# Mutations at the interface of a nanobody and an SCO family protein

The starting design was a 114-residue nanobody (VHH), modelled with all three CDR loops against an SCO family protein from Actinomycetes, possibly a single domain of it. All structures and binding effects described here were predicted, and none was measured.

Target sequence: MSAPTTPTYSLVDHHGHAVTSASYQGSWQLVFFGFTHCRAVCPRALGRLSTVLAELRDLSDRIRPLYITVDPDRDTPPVMRDFLRAYPAFTGLTGSPDAIDAAKREFRVFARRRDDPEDPDGYAVPHTAITYLLSPDGRYVTHFPDSMPAEELTAELRRRLN

Starting nanobody: QVQLVESGGGLVQVGGSLRLSCVVSGSDFKYFVVGWYRQAPGKRREMVADIFPGGRTDYAGSVKGRFTISRDNAKKTSYLQMNNVKPEDTGVYYCRLFDDTSYWGQGTQVTVSS

This is the structural model for those sequences.
Amino acid sequence: MSAPTTPTYSLVDHHGHAVTSASYQGSWQLVFFGFTHCRAVCPRALGRLSTVLAELRDLSDRIRPLYITVDPDRDTPPVMRDFLRAYPAFTGLTGSPDAIDAAKREFRVFARRRDDPEDPDGYAVPHTAITYLLSPDGRYVTHFPDSMPAEELTAELRRRLN
Amino acid sequence: QVQLVESGGGLVQVGGSLRLSCVVSGSDFKYFVVGWYRQAPGKRREMVADIFPGGRTDYAGSVKGRFTISRDNAKKTSYLQMNNVKPEDTGVYYCRLFDDTSYWGQGTQVTVSS
Repeated sequence: MSAPTTPTYSLVDHHGHAVTSASYQGSWQLVFFGFTHCRAVCPRALGRLSTVLAELRDLSDRIRPLYITVDPDRDTPPVMRDFLRAYPAFTGLTGSPDAIDAAKREFRVFARRRDDPEDPDGYAVPHTAITYLLSPDGRYVTHFPDSMPAEELTAELRRRLN
Repeated sequence: QVQLVESGGGLVQVGGSLRLSCVVSGSDFKYFVVGWYRQAPGKRREMVADIFPGGRTDYAGSVKGRFTISRDNAKKTSYLQMNNVKPEDTGVYYCRLFDDTSYWGQGTQVTVSS
């Protein structure tokens, strides 16, 4: 079974504006799913992607970096806006639990709440740590594992966006 | 190489204050969560506080309202301000830079005396 050719979503950005997958057509979409209470994987992945995006600043108006929450109950637009101050290249997307569940299905993201006694609300949302690339017409092109070195990802994105 | 060096530990009277520092080298510190942990003799290492790159903080219930975590990204340093210390705060304090493998400092001893 292949991934969906054109993943769709209907969400809210971190400024409170309704957006859909069509809102970003015309740009390459670089999509990462995470949650703001994640202490290790999400900050590290966003830091790596921020380094890559800084190296690709000559292409910045052709790439839309998107951070989609898997924890919409906690990740409201203002919460995501505050979190993303450290990663200003990213647009954060959230929405109702049903809208987020639909987006996760479109990208085949697995995420499940589990107990975390170190979290102030007692839970975390472990999830797939993969970065997705969509072409300007919204089609899925490929994905990159979190383990791919920043220099390799930079070169790969530059090659594809040529 | 990532290295973390804690300092500022020592002897402090009950109800007193102490400030710990953790200097980080060899990393893009500004993108990482930093945590402080402590270990009392015979006990497991426990979380004390975390600070996110954007400044959000979390605290263990036992220290909330008494301890304050902060960071200075330009100096690659996290601070733990310990106020109104109690005997239960005695232990070795470690800083942690969150990653899959995580990086830890060597620890700094805090001893609360009456």

Residues are numbered sequentially along each chain, without an antibody scheme. The nanobody sat around target Arg39, a loop residue that formed a salt bridge with binder Asp50 and lay against binder Val33, Phe52 and Phe98. In CDR3, Asp99 and Asp100 paired with Arg44 on a target helix, while Tyr31 in CDR1 rested on target Gly47, Ser50 and Tyr87. Each variant of the binder was compared with the parent sequence, meaning the best design at that point.

1. With Phe32Leu and Phe98Trp, the binder was predicted to bind more tightly than the starting design. Position 32 in CDR1 still touched target Arg44, and position 98 in CDR3 still covered target Arg39 and Ala40. Binder Asp58 gained a salt bridge to Arg39, and Asp100 settled against Arg44, while Asp99 lost its bridge. The broader indole may have suited the flat guanidinium group of Arg39, although the two mutations were not separated. Both were carried forward.

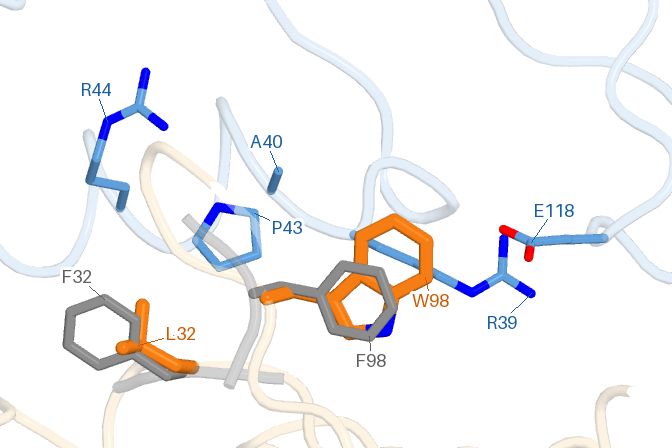
Phe98Trp and Phe32Leu near target Arg39, Ala40 and Arg44, with old side chains in gray, new ones in orange and target residues in blue. Dashes in these pictures mark polar contacts in a single prediction; some don't hold up in repeat predictions, and the text doesn't count them.

2. When the binder underwent Asp99Arg, its complex was expected to form far less readily. Asp99 had only grazed target Ala40 and Arg44, yet the variant could not be placed reliably. A long, positive side chain may have crowded this spot or repelled Arg44.

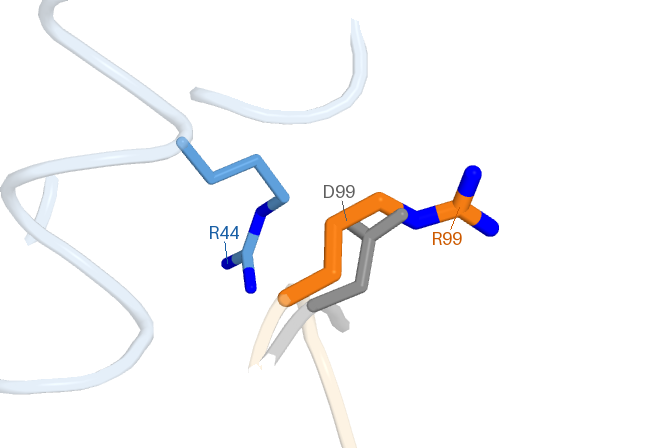
Asp99Arg overlaid on the parent's pose, beside target Arg44.

3. For Gly54Asp with Asp58Ala, the computed consequence was a large loss in complex formation. In CDR2, the Gly54 backbone had hydrogen-bonded to target Arg85, and Asp58 had met target Arg39 and Pro120. No dependable pose remained. Either an added side chain at 54 or a shortened one at 58 could have been responsible.

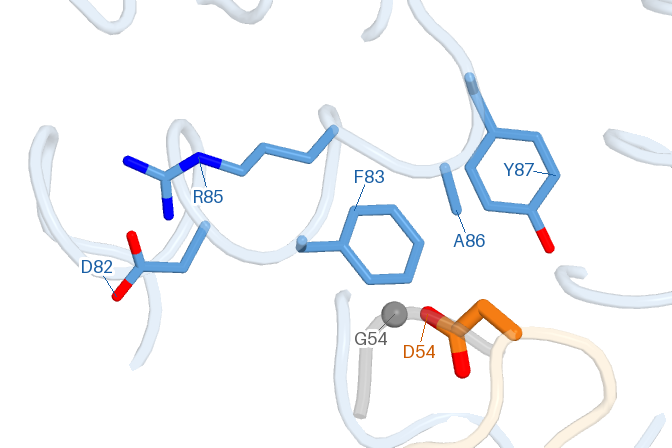
Gly54Asp near target Asp82, Arg85 and Ala86.

4. According to the model, Trp98Ala probably impaired recognition of the target. Alanine still reached target Ala40 but no longer covered Arg39. Salt bridges from binder Asp58 to Arg39 and from binder Arg96 to target Glu118 also disappeared, suggesting that the large ring both supplied packing and steadied its neighbours. Trp98 was retained.

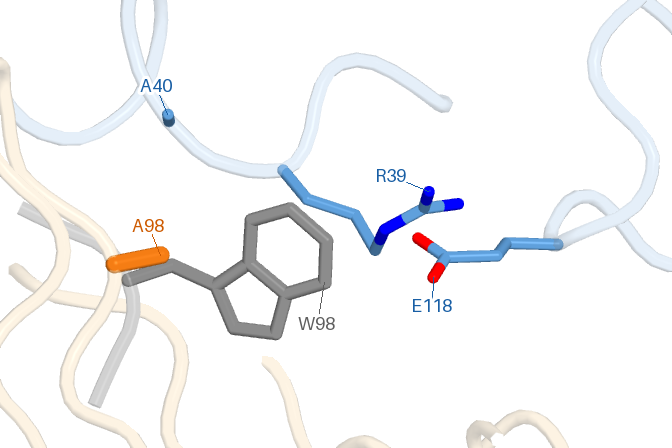
Trp98Ala beside target Arg39, Ala40 and Glu118.

5. Tyr31Leu made the nanobody bind far worse in the prediction. The tyrosine had lain against target Gly47, Ser50 and Tyr87, with a backbone hydrogen bond to the last, whereas the leucine variant found no convincing position. In this parent sequence, a branched aliphatic group was apparently a poor replacement for the flat ring.

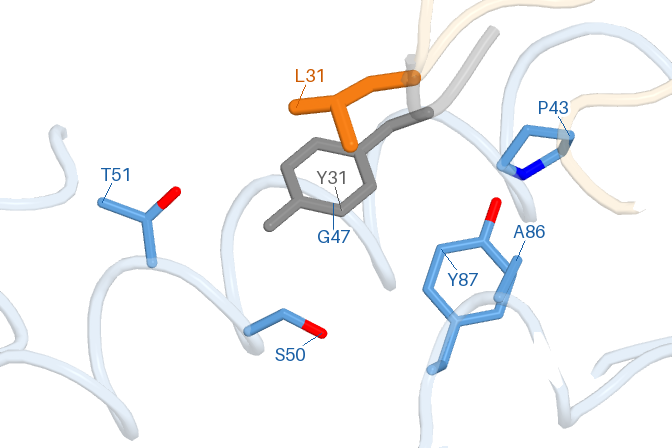
Tyr31Leu among target Pro43, Gly47, Ser50 and Tyr87.

6. Introduced into the parent sequence, Asp58Leu tightened modelled binding. Position 58 gave up its salt bridge to target Arg39 and its contact with Pro120, and leaned on target His37 instead. Binder Met47, in the framework, now met target Glu118 and Pro120, and binder Phe52 reached target Thr36, while binder Tyr31 let go of target Ser50 and Tyr87. The new packing seemingly outweighed a charge pair that may have been dispensable, since binder Asp50 also engaged Arg39. Leu58 joined the parent sequence.

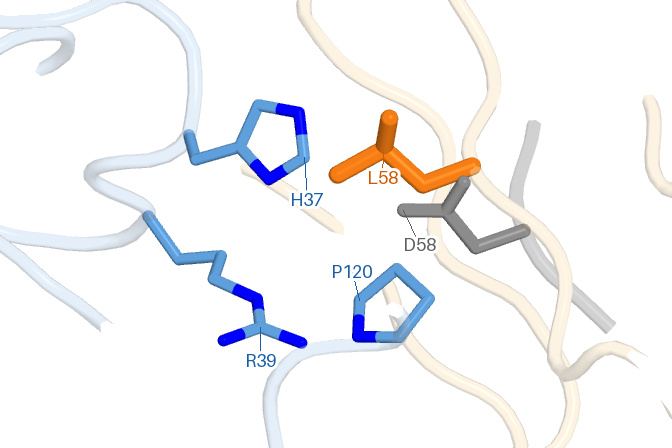
Asp58Leu with target His37, Arg39 and Pro120.

7. The variant carrying Arg96Lys and Asp100Glu was predicted to bind more loosely than the parent sequence. Both CDR3 mutations conserved charge, and Lys96 kept the salt bridge to target Glu118. Glu100 still touched target Arg44 but no longer formed a salt bridge with it. The extra methylene may have misplaced the carboxylate, though a cost from the lysine could not be excluded.

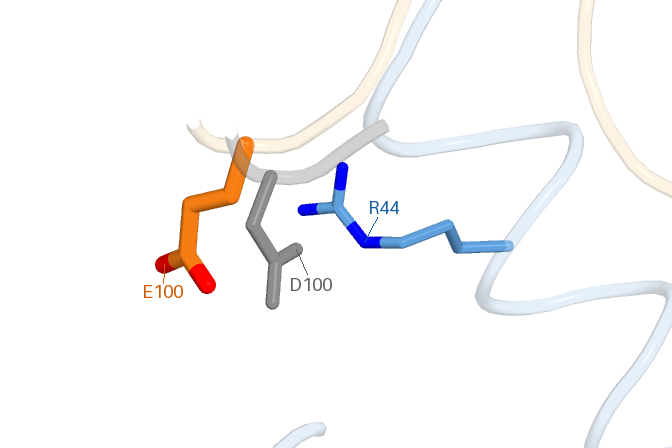
Asp100Glu next to target Arg44.

8. When the binder underwent Thr57Ala, the complex was expected to form about as readily as before. Neither residue made a lasting contact with the target, although both CDR2 neighbours belonged to the interface. The parent sequence kept its threonine.

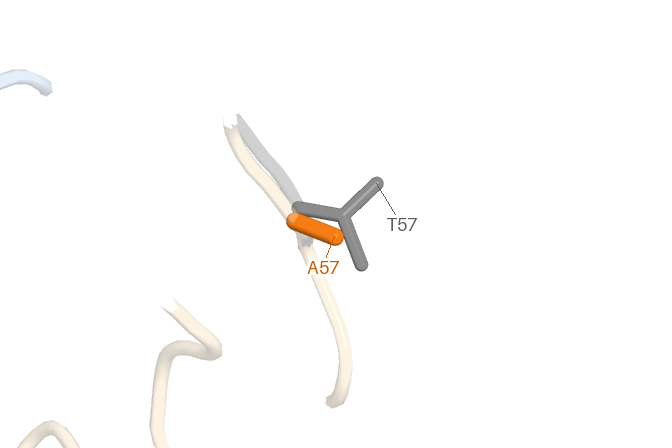
Thr57Ala, with no target residue near enough to be drawn.

9. The predicted consequence of Asp50Trp for complex formation was a large loss. Asp50 had both lain against target Arg39 and paired with its charge, and the variant had no credible pose. Tryptophan removed the counter-charge and probably added more bulk than the centre of the interface could hold.

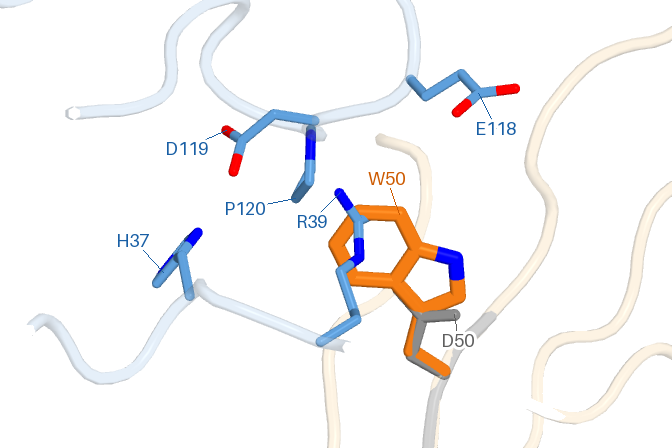
Asp50Trp superimposed on the parent's pose, near target His37, Arg39 and Glu118.

10. According to the model, Pro53Arg with Asp99Ala probably left recognition about the same. Arg53 rested on target Ala86 and Tyr87, which the proline had only brushed, but binder Phe52 lost contact with target Thr36 and His37, so gain and loss may have cancelled. Ala99 remained at the fringe of target Ala40, suggesting that the charge at 99 was not essential, at least in this pairing. Neither mutation was kept.

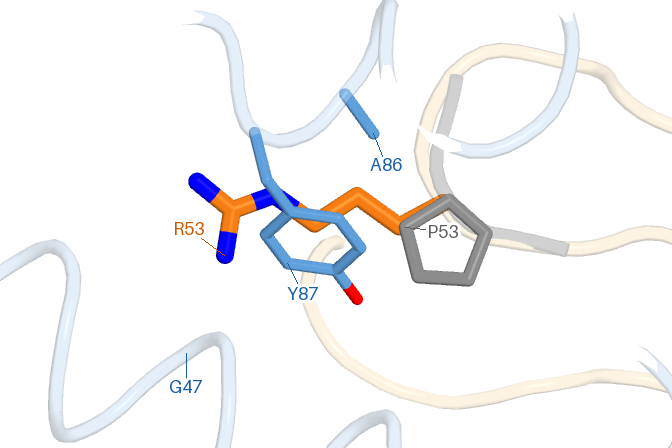
Pro53Arg near target Gly47, Ala86 and Tyr87.

11. Phe52Leu made computed binding far worse. This CDR2 ring had spanned target Thr36, His37 and Arg39 in the loop, and Pro43 and Phe83 on helices. With leucine, no reliable arrangement emerged. Hydrophobicity alone appeared insufficient, perhaps because only a broad aromatic face could reach across these residues.

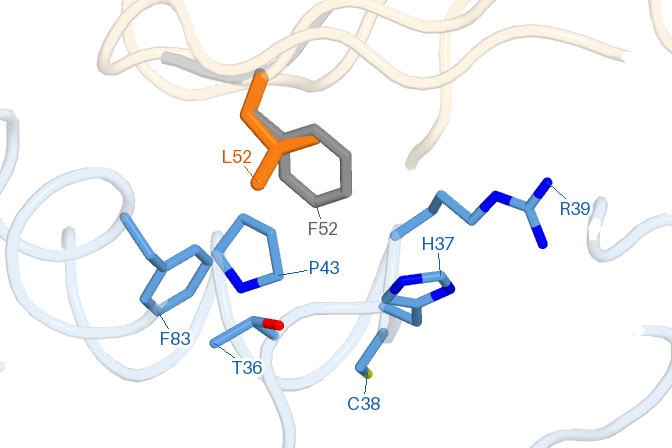
Phe52Leu laid onto the parent's pose, among target Thr36, His37, Arg39, Pro43 and Phe83.

12. Introduced into the parent sequence, Asp99Phe greatly loosened predicted binding. The variant could not be positioned with confidence, which the aspartate's faint contacts with target Ala40 and Arg44 did not explain. Since arginine had also fared badly here, while alanine was tolerated in a double mutant, bulk was the likeliest shared problem.

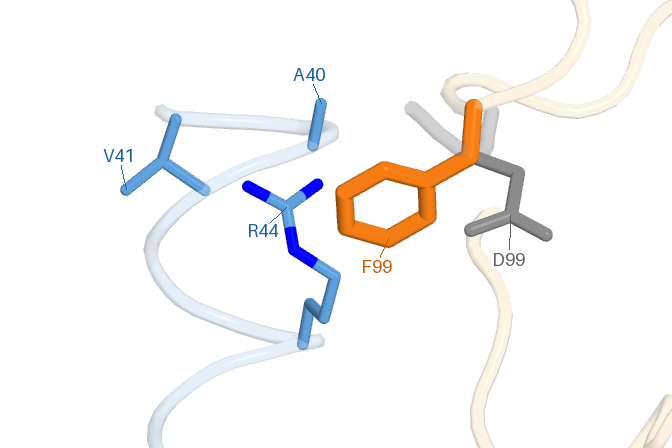
Asp99Phe overlaid on the parent's pose, by target Ala40, Val41 and Arg44.

13. With Tyr31Gly, the binder was predicted to bind more tightly than the parent sequence. Tyrosine and glycine alike only skimmed target Pro43, and binder Val33 lost its contact with that proline, so the contacts did not account for the gain. The contrast with Tyr31Leu may have reflected context, because the tyrosine had lost its main partners when Asp58Leu was adopted. Gly31 was carried forward.

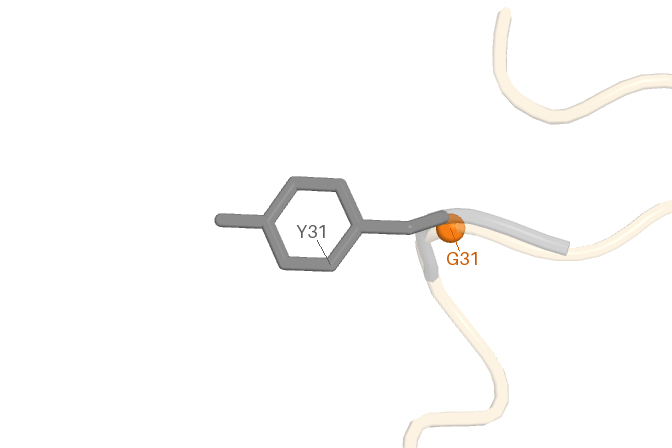
Tyr31Gly, with no target residue within drawing distance.

14. When the binder underwent Asp50Ile and Arg56Met, its complex was expected to form far less readily. Asp50 had paired with target Arg39, while Arg56 had hydrogen-bonded to target Thr36, including its backbone, and lain along target Asp82 and Phe83. No trustworthy pose was found. The nonpolar replacements presumably could not supply these polar interactions, but their separate costs remained unknown.

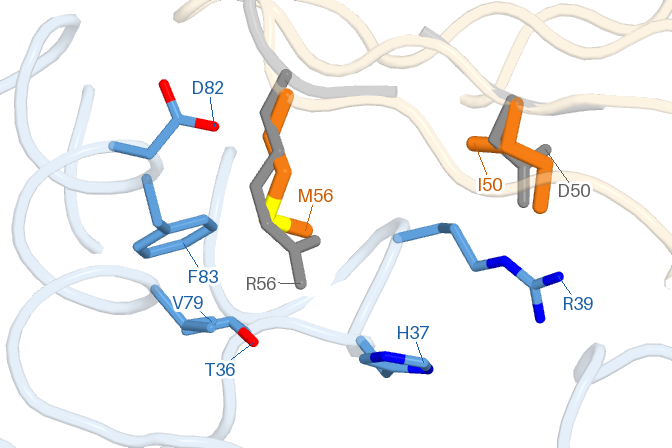
Arg56Met and Asp50Ile superimposed on the parent's pose, with target Thr36, Arg39, Asp82 and Phe83.

15. For Asp50Tyr with Gly54Ser, the modelled consequence was a large loss in complex formation. Gly54 by then lay only at the edge of target Ala86, whereas Asp50 still held target Arg39. The variant had no well-defined placement, like every other lacking Asp50. This pointed to the missing salt bridge, although serine may have contributed, as the earlier variant without Gly54 had also fared badly.

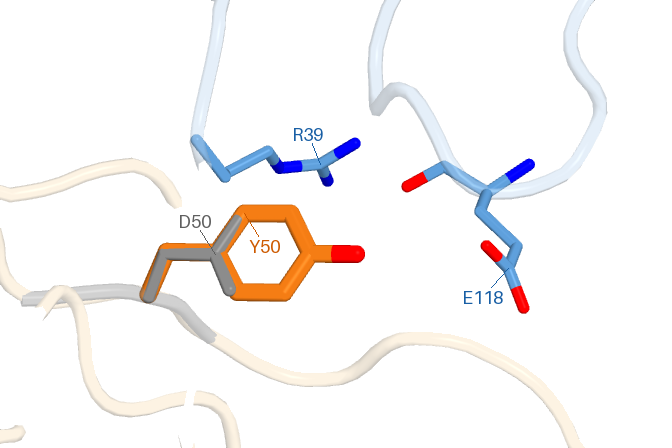
Asp50Tyr laid onto the parent's pose, beside target Arg39 and Glu118.

16. According to the model, Leu58Asp with Trp98Ala probably impaired recognition severely. Leu58 had leaned on target His37 and Trp98 on target Arg39, and without them no reliable pose was obtained. Aspartate at 58 and alanine at 98 had each been the weaker choice in single comparisons, so weakening both holds on the same target loop plausibly compounded the cost.

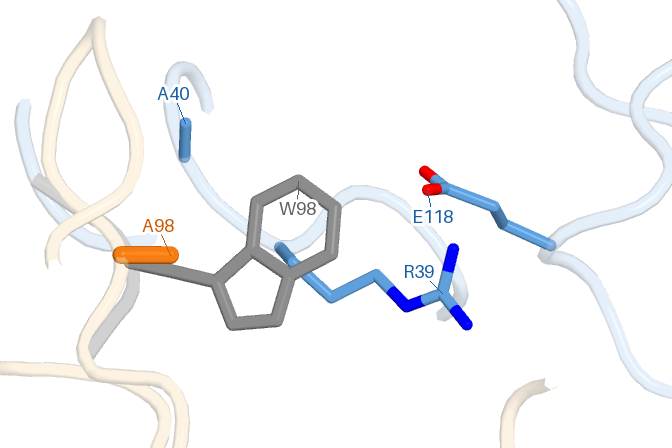
Trp98Ala overlaid on the parent's pose, near target Arg39, Ala40 and Glu118.

The best design overall was variant 13, which combined Tyr31Gly, Phe32Leu, Asp58Leu and Phe98Trp. It was predicted to bind far better than the starting design, and its interface was modelled with confidence.

Final nanobody: QVQLVESGGGLVQVGGSLRLSCVVSGSDFKGLVVGWYRQAPGKRREMVADIFPGGRTLYAGSVKGRFTISRDNAKKTSYLQMNNVKPEDTGVYYCRLWDDTSYWGQGTQVTVSS

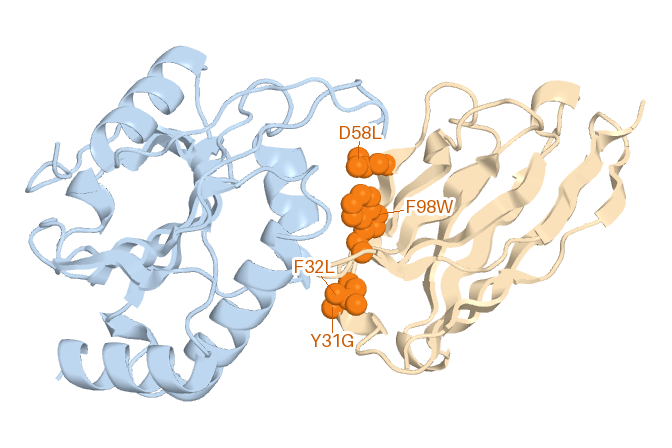
The whole final complex, with the target in pale blue, the binder in pale orange and side chains that differ from the start as orange spheres.

Taken together, the predictions favored a binder that enclosed target Arg39, with a short acidic side chain at position 50, broad aromatic rings at 52 and 98, and Val33 alongside. On the same target loop, they favored an arginine at binder position 56 to hydrogen-bond with Thr36, and leucine over aspartate at 58 to lie against His37. Charge pairs flanked this core, joining binder Arg96 to target Glu118 and binder Asp100 to target Arg44. The framework also took part, with Tyr37 and Met47 resting on target Glu118 and Met47 reaching target Pro120.

The predictions argued against replacing binder Asp50, reducing the rings at 52 or 98 to smaller aliphatic groups, or placing a bulky residue at 99. Less certainly, because the evidence came from paired mutations, they also disfavored replacing Gly54 or making even charge-conserving exchanges at 96 and 100. Position 57 tolerated alanine, and glycine was favored at 31 once the tyrosine there had lost its hold on the target.